Editing a minibinder against an Hcy-binding domain protein

The binder covered a mostly helical patch on its target, an Hcy-binding domain-containing protein from the Bacteroidota/Chlorobiota group. On this surface, aromatic rings lay among lysines and an arginine, whose long side chains offer both hydrocarbon to pack against and a positive tip. Every structure and outcome described here came from computational prediction, and none was measured.

Target sequence: MTKIMSFNIFTFARKINRPLLLDGAMGSLLQQKGIKSEGELWTAKANLKNPEVVYDIHLSYIKAGADIITTNTFRTNPVAVNSQSKIKFEKLVKASVQLAKDAAKGQNVLIAGSNAPAEDCYQVERRISKKELERNHKRHIDELTKNECDFVLNETQSHFDEIKIICDYCYSKNVPFVISLLVNEKLTLLSGENILEVLKYLLNRSPLCIGFNCITPKVFRKIFFKLNLDYNWGMYLNLGGGKYHDKKFNTSLSPINYAKIITNYLNERPSFVGGCCGSNPNHIKKLRQVLDGKLNN

Starting binder, 73 residues: MKLEEIKFLTKMLDILNKIVWSNFKAFKKNADPDDKIAEKIMEAYFEIFDKFDELRQELEKEEEEEEEKEKKE

Predicted structure:
């Protein structure tokens, strides 16, 4: 573990100017395949109830050319699971990581262990105590690590106290991690802090990479104007138009149009790119073609 | 519209997008992000890119429809 931590694949990707390709959405694909959202758990129970569908989605992203696949653990954290189910969160995490590992067997693919906000990722107000928040992330990160994810992807994070808990813990325990932020167009977290100060903090905690996700290309374009991207960074953006995304099916970006948008940023040397909500293996396949230099307009 | 015309317009839009994006990056590098006029100019860039995104989607839809027509012939 310690010797593996001395090598940072995201630094290498940036150095050779070839971003790693993160997979796309899991939850929305599971729903498209008929798996129902179950409150705070979303689609996490599919890890046990429909393991073959989770596995097939992982395999589809690998076949599309993903360099990294993400475990179905966005909503397997203790806070989410304990509020909705008697199933132990450890069981959901173990099943998810094993399905990703099985899909990646014999492939040159990394496994990112998803660790999302303890409560709903769009929630502004905190309803759990600081002690519960700390216990939630420590236990979830420990379980992801115990099951041998290659790194923890702390994604969709938008509360600075929560980010500190996560990053301080990963740093103190030598857990390899990425931290990915949900930021509004005013450059603030949901908790209100300006991300420029958040970035100063993050750079002192040795993340493998700093990401931006759960935002649309329109929003990212606006925050890009005020960012200096002189560190390991990456992005995986939501497909579709703002507030109407869930209400209108035809607002989703096509694979080729999403890829063209991402191409605008390739000269900024991202360490990784991928897709977030609304993406599917076709989006990842087209991105792979762009990264390999095979996309012709 | 014929497929050749759709593909030409798509290519011209892609070229225009590259030019405007390059100009946008130069502006980002040199502009004071706190200046009120610079912010208005940046909003103009955002509106232009929004329009490019809309037109690109429209052209893609036209291309798909024309390809379907040609397969049926």

The binder's first helix laid W21, F24, F27 and K28 around target F224 and F225. Its second helix surrounded target R221 with F46, F49, D50 and D53, then ran on toward target N257 and K260. Each mutant was made from the best design so far and compared with it.

The first mutant, F49->K, replaced a second-helix ring that rested against target R221. It was far inferior by the score. No reliable bound arrangement was predicted, plausibly because lysine removed the ring's packing and brought a positive charge near the arginine.

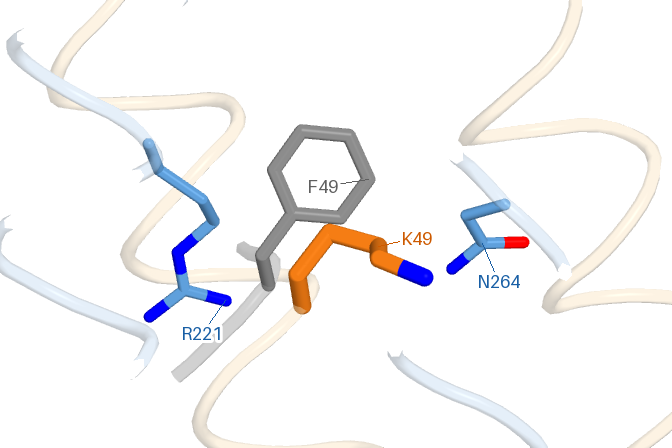
F49->K is shown near target R221 and N264, with the old side chain in gray, the new one in orange and target residues in blue. Here and below, any dashes link polar atoms that lie close in one sampled model; only those that persist from model to model count as bonds in the text.

One turn away, F46->Y added a hydroxyl to a ring that touched target R221 and K222. By the score, this mutant was inferior. Tyrosine kept the contact with K222 but lost R221, suggesting that the longer, more polar side chain sat less comfortably between them.

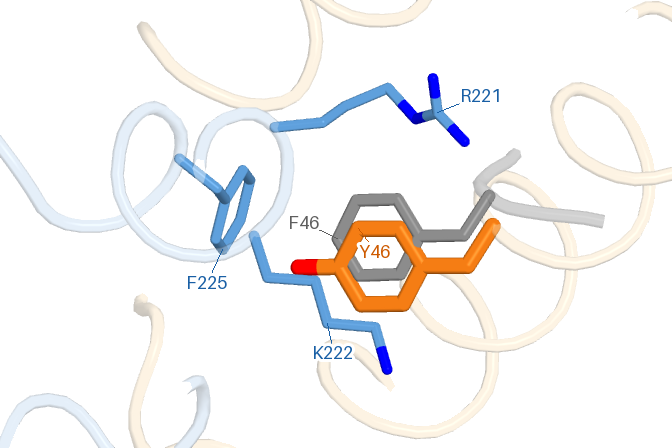
F46->Y is shown with target R221, K222 and F225.

F46->I exchanged the same ring, lying against target R221 and K222, for a branched aliphatic group. The mutant was superior by the score and became the best design so far. Isoleucine held both contacts and reached target K218, while binder D53 gained contacts with target N257 and I261, although binder W21 no longer touched R221. A more compact side chain may have let the second helix settle better.

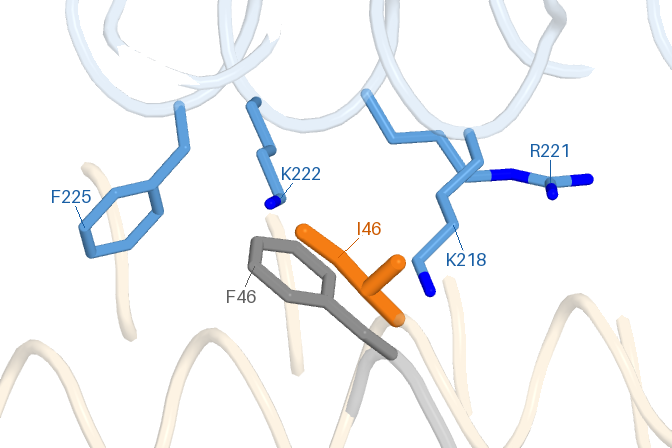
F46->I appears among target K218, R221, K222 and F225.

Farther along that helix, R56->Y replaced an arginine that hydrogen-bonded to target N257 and leaned on both it and the positively charged K260. This proved superior by the score, and Y56 was carried forward with I46. Tyrosine still lay against K260, and binder E60 regained a hydrogen bond to N257, though a few contacts elsewhere lapsed. The likely benefit was covering the lysine's hydrocarbon stem without repelling its tip.

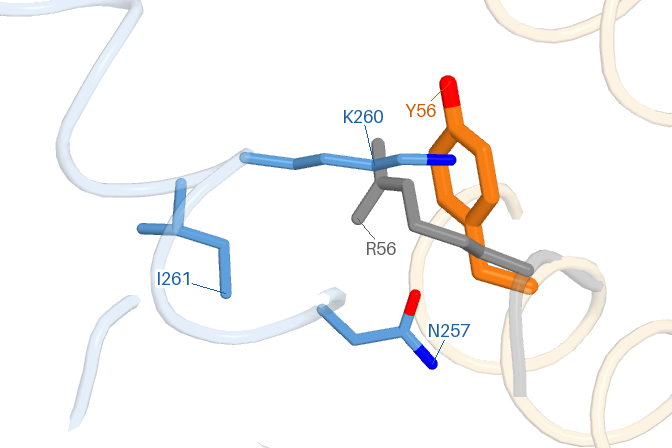
R56->Y is shown beside target N257, K260 and I261.

K61->E reversed the charge of a second-helix residue that had no consistent contact with the target. The score was essentially unchanged, and the edit was not kept. Glutamate found no lasting partner either, so charge at this spot seemed to matter little.

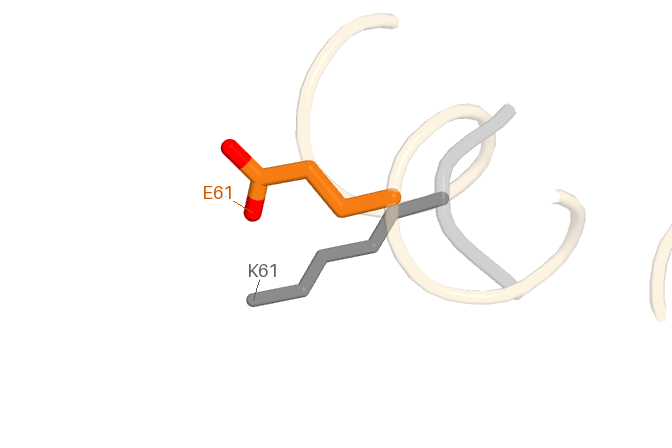
K61->E is shown, with no target residue near enough to draw.

E47->D shortened an acidic side chain on the same helix, also without a regular partner on the target. This mutant came out about level by the score, and E47 stayed. Aspartate preserved the charge and likewise formed no persistent contact, which probably explains the indifference.

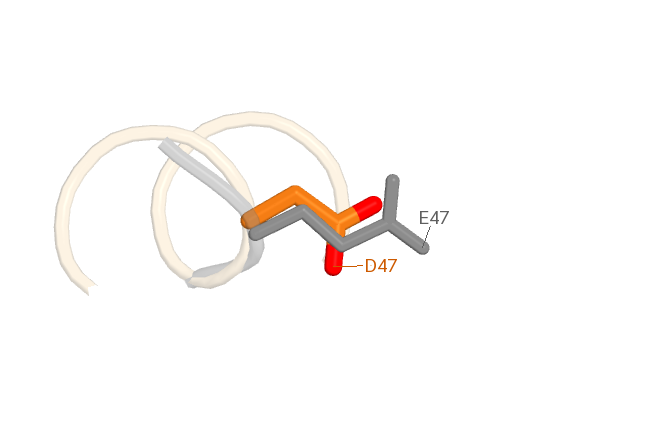
E47->D appears with no target residue within drawing range.

The next mutant combined I46->L, F49->Y and D50->I. All three original residues touched target R221, with I46 also meeting target K218 and K222, and D50 forming salt bridges to K218 and R221. The combination was far inferior by the score, and the binder could not be placed with confidence. Removing an acid from this basic patch may have hurt, but its effect could not be separated from those of the other edits.

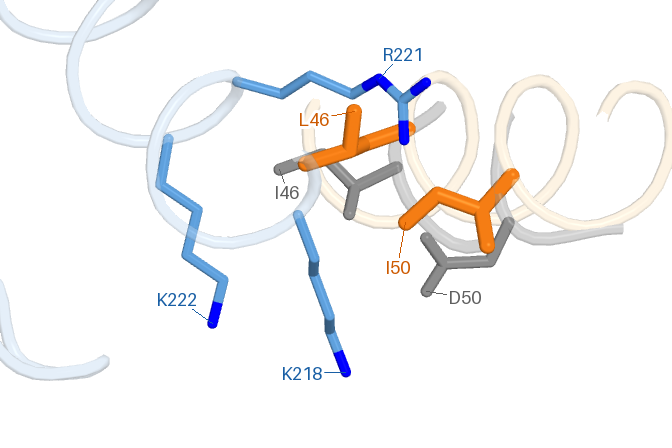
I46->L and D50->I are shown near target K218, R221 and K222, with the mutant laid onto the earlier design's pose.

M42->F put a rigid ring in place of a flexible second-helix methionine that lay against target K222 and F225. By the score it was inferior by a wide margin. Phenylalanine touched the same residues, but binder K28 lost its hydrogen bond to the backbone of target F224. The added bulk may have nudged the neighbouring first helix out of position.

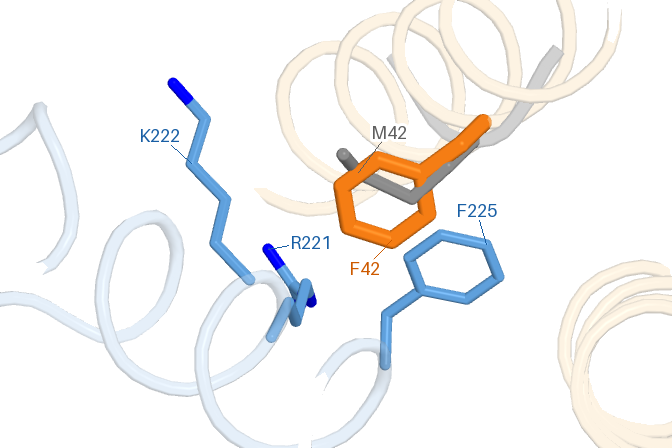
M42->F is shown with target R221, K222 and F225.

F27->L, Y56->R and Q57->E were made together, at residues that touched target F225, K260 and L253, respectively. The result was roughly equal by the score, and none was retained. Leucine still met F225, arginine again brought positive charge near K260, and glutamate added hydrogen bonds to target S254 and N257. Those bonds may have offset the return of arginine, though the individual effects were not resolved.

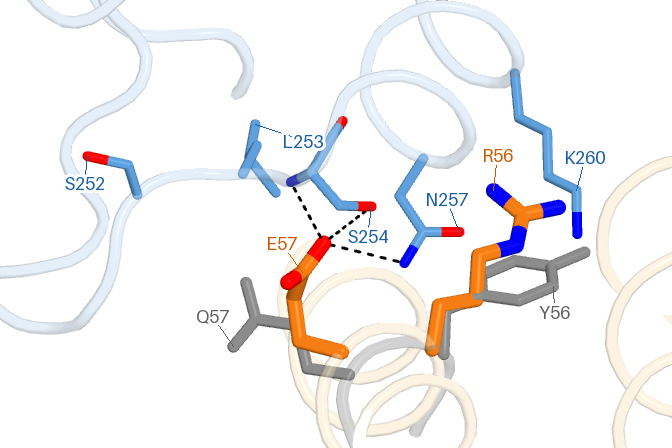
Q57->E and Y56->R appear with target S252, L253, S254, N257 and K260.

F49->Y was then tried alone, adding a hydroxyl to the ring beside target R221. The mutant was far inferior by the score. Tyrosine kept that contact and even hydrogen-bonded to target N264, but binder K25 and K28 each lost an interaction with target F224, and binder I46 parted from target K218. Accommodating the hydroxyl may have shifted the binder, a reminder that a new hydrogen bond can come at a cost elsewhere.

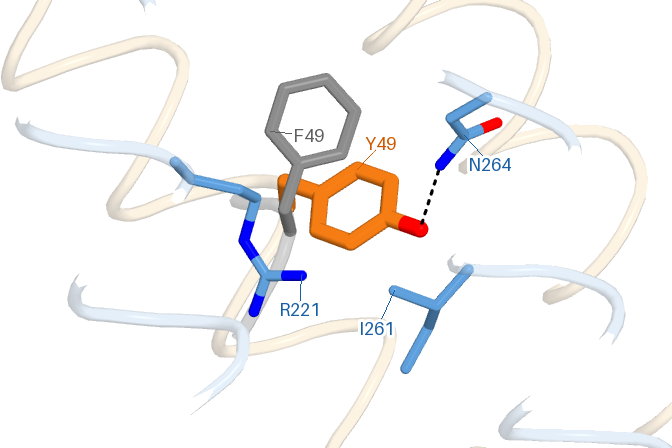
F49->Y is shown near target R221, I261 and N264.

M42->R gave a positive charge to the position where methionine met target K222 and F225. The score marked it as greatly inferior. Arginine still reached F225 but sat close to target K226, which lost its hydrogen bond to the backbone of binder P33. Repulsion from this lysine-rich stretch was a likely cause, perhaps compounded by size.

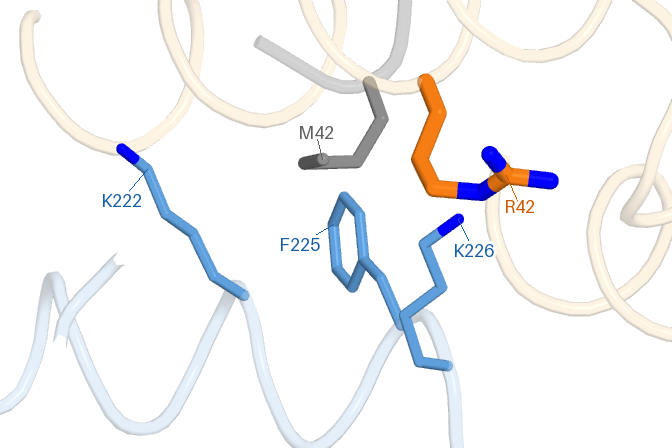
M42->R appears beside target K222, F225 and K226.

Another mutant spanned both helices with N17->Y, W21->E and F49->E. Binder N17 only grazed target N264, while F49 rested on target R221. Binder W21 nestled against target F224, N264 and Y265 and hydrogen-bonded to the N264 backbone. This mutant was far inferior by the score and yielded no dependable model of the complex. Trading two large aromatic groups for acids probably stripped away too much packing, although no single edit could be blamed.

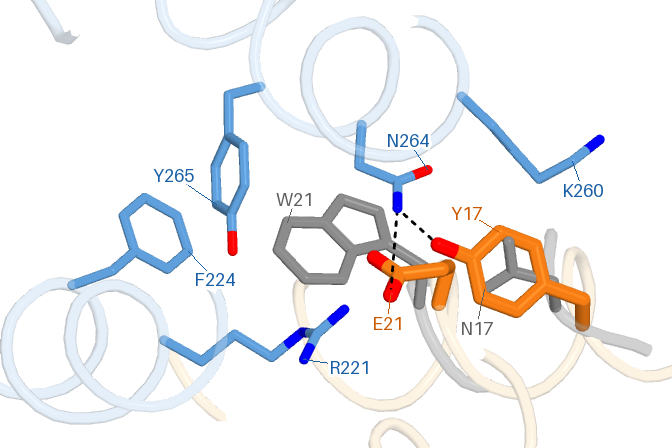
W21->E and N17->Y are shown with target R221, F224, K260, N264 and Y265.

K25->V, M42->G and Y56->W came next. Binder K25 had touched target F224 and formed a salt bridge with target E268, M42 had lain against target K222 and F225, and Y56 had covered target K260. Superior by the score, this mutant became the best design so far, with all three edits carried forward. Valine kept the F224 contact without the salt bridge, glycine scarcely reached F225, and tryptophan lay on K260 while its backbone hydrogen-bonded to target N257. Less bulk at position 42 or a broader ring at 56 might have helped, but no edit was tested alone.

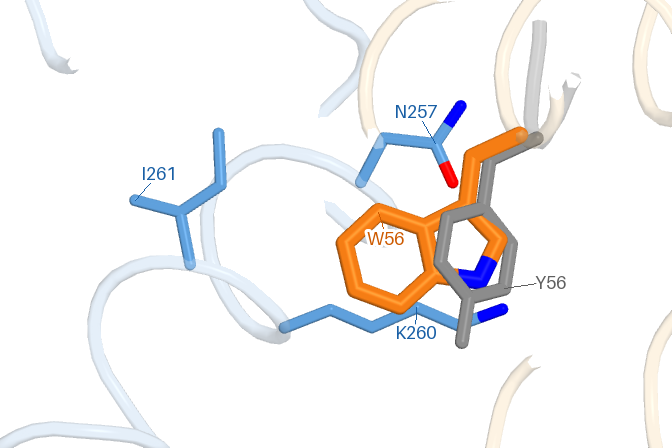
Y56->W is shown beside target N257, K260 and I261.

G42->W, I46->H and E60->T all fell on the second helix. The glycine had brushed target F225, the isoleucine had touched target R221 and K222, and the glutamate had hydrogen-bonded to target S254 and N257. By the score, the mutant was far inferior. Tryptophan met F225, histidine hydrogen-bonded to R221, and threonine kept only the N257 bond. Binder F24 lost contact with F225, hinting that bulk at 42 again disturbed the first helix, though the other edits may have contributed.

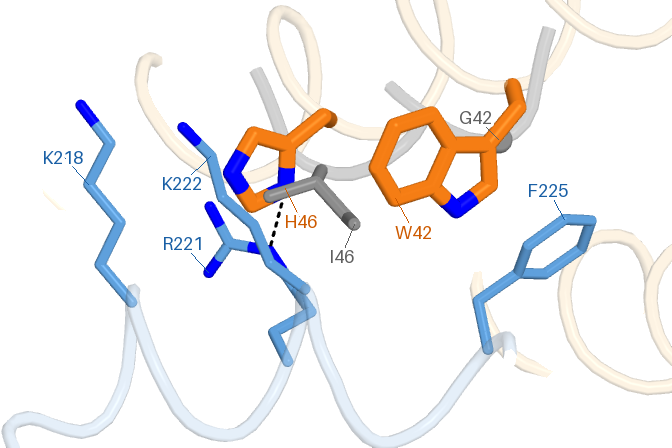
I46->H and G42->W appear among target K218, R221, K222 and F225.

Near the start of the first helix, T10->I altered a residue that only skimmed target K260. The score hardly moved, so T10 remained. Isoleucine made equally marginal contact, apparently too peripheral to matter, and a new salt bridge between binder E47 and target K218 brought no evident benefit.

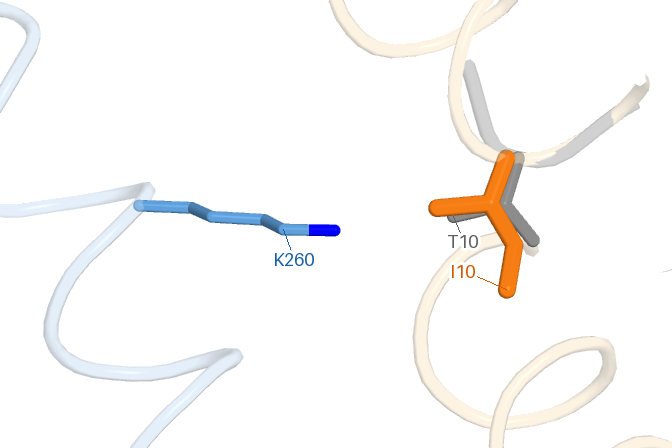
T10->I is shown with target K260.

W21->F was combined with two returns to the starting sequence, I46->F and W56->R. Binder W21 had engaged target F224, N264 and Y265, I46 had met target R221 and K222, and W56 had contacted target N257 and K260. The mutant turned out much inferior by the score. Binder F21 lacked both the F224 contact and the hydrogen bond to the N264 backbone, as phenylalanine has no ring NH to donate. Binder F46 additionally reached target F225, and R56 again stood near the like charge of K260. Since both reversions restored residues that had been improved upon, the cost of losing W21 remained uncertain.

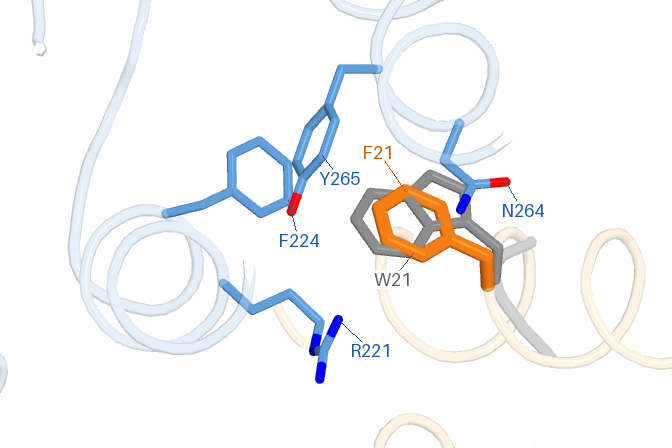
W21->F appears with target R221, F224, N264 and Y265.

F27->K, K29->T and D53->P changed both helices. Binder F27 had rested on target F225, K29 had paired with target E268, and D53 had formed a salt bridge with target R221 while touching target I261. The result was far inferior by the score, with no trustworthy placement of the binder. Proline tends to break helices, and the edits also removed a ring and the charged partners of E268 and R221, so several causes were plausible.

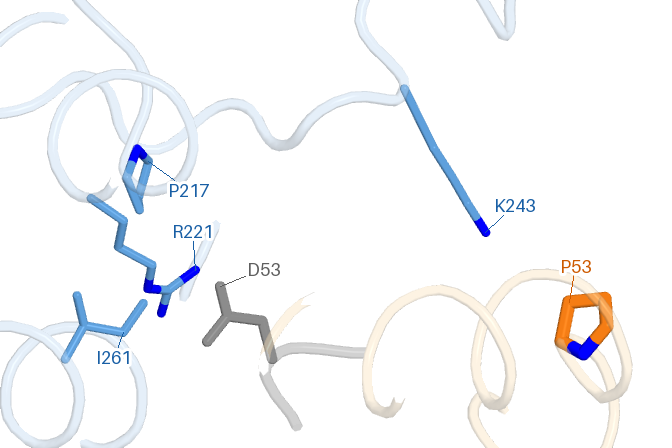
D53->P is shown near target P217, R221, K243 and I261, with the mutant laid onto the earlier design's pose.

The best design overall carried K25->V, M42->G, F46->I and R56->W relative to the start. It was far superior to the starting binder by the score, and its interface was predicted with confidence.

Final sequence: MKLEEIKFLTKMLDILNKIVWSNFVAFKKNADPDDKIAEKIGEAYIEIFDKFDELWQELEKEEEEEEEKEKKE

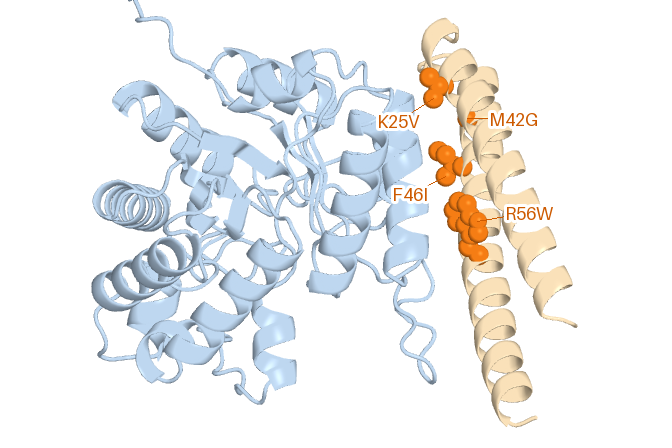
The whole final complex is shown with the target in pale blue, the binder in pale orange and the side chains that differ from the start as orange spheres.

For this target, the predictions favored a nonpolar centre supported by well-placed acids. On the binder's first helix, W21, F24, F27 and K28 covered target F224 and F225, with W21 and K28 also hydrogen-bonding to the target backbone, although none was edited alone. On the second helix, the clearest preferences were phenylalanine at 49 against target R221, compact isoleucine at 46, and an uncharged aromatic ring at 56 over target K260. Binder D53 paired with R221, and binder E60 bonded to target S254 and N257.

The predictions argued against lysine or even tyrosine at binder position 49, aromatic rings at 46, and a bulky ring or positive charge at 42, where the best design had only glycine. More broadly, they favored packing along the stems of the target's lysines and arginine while keeping positive charge away from their tips. The edits tried at peripheral binder positions 10, 47 and 61 made little difference.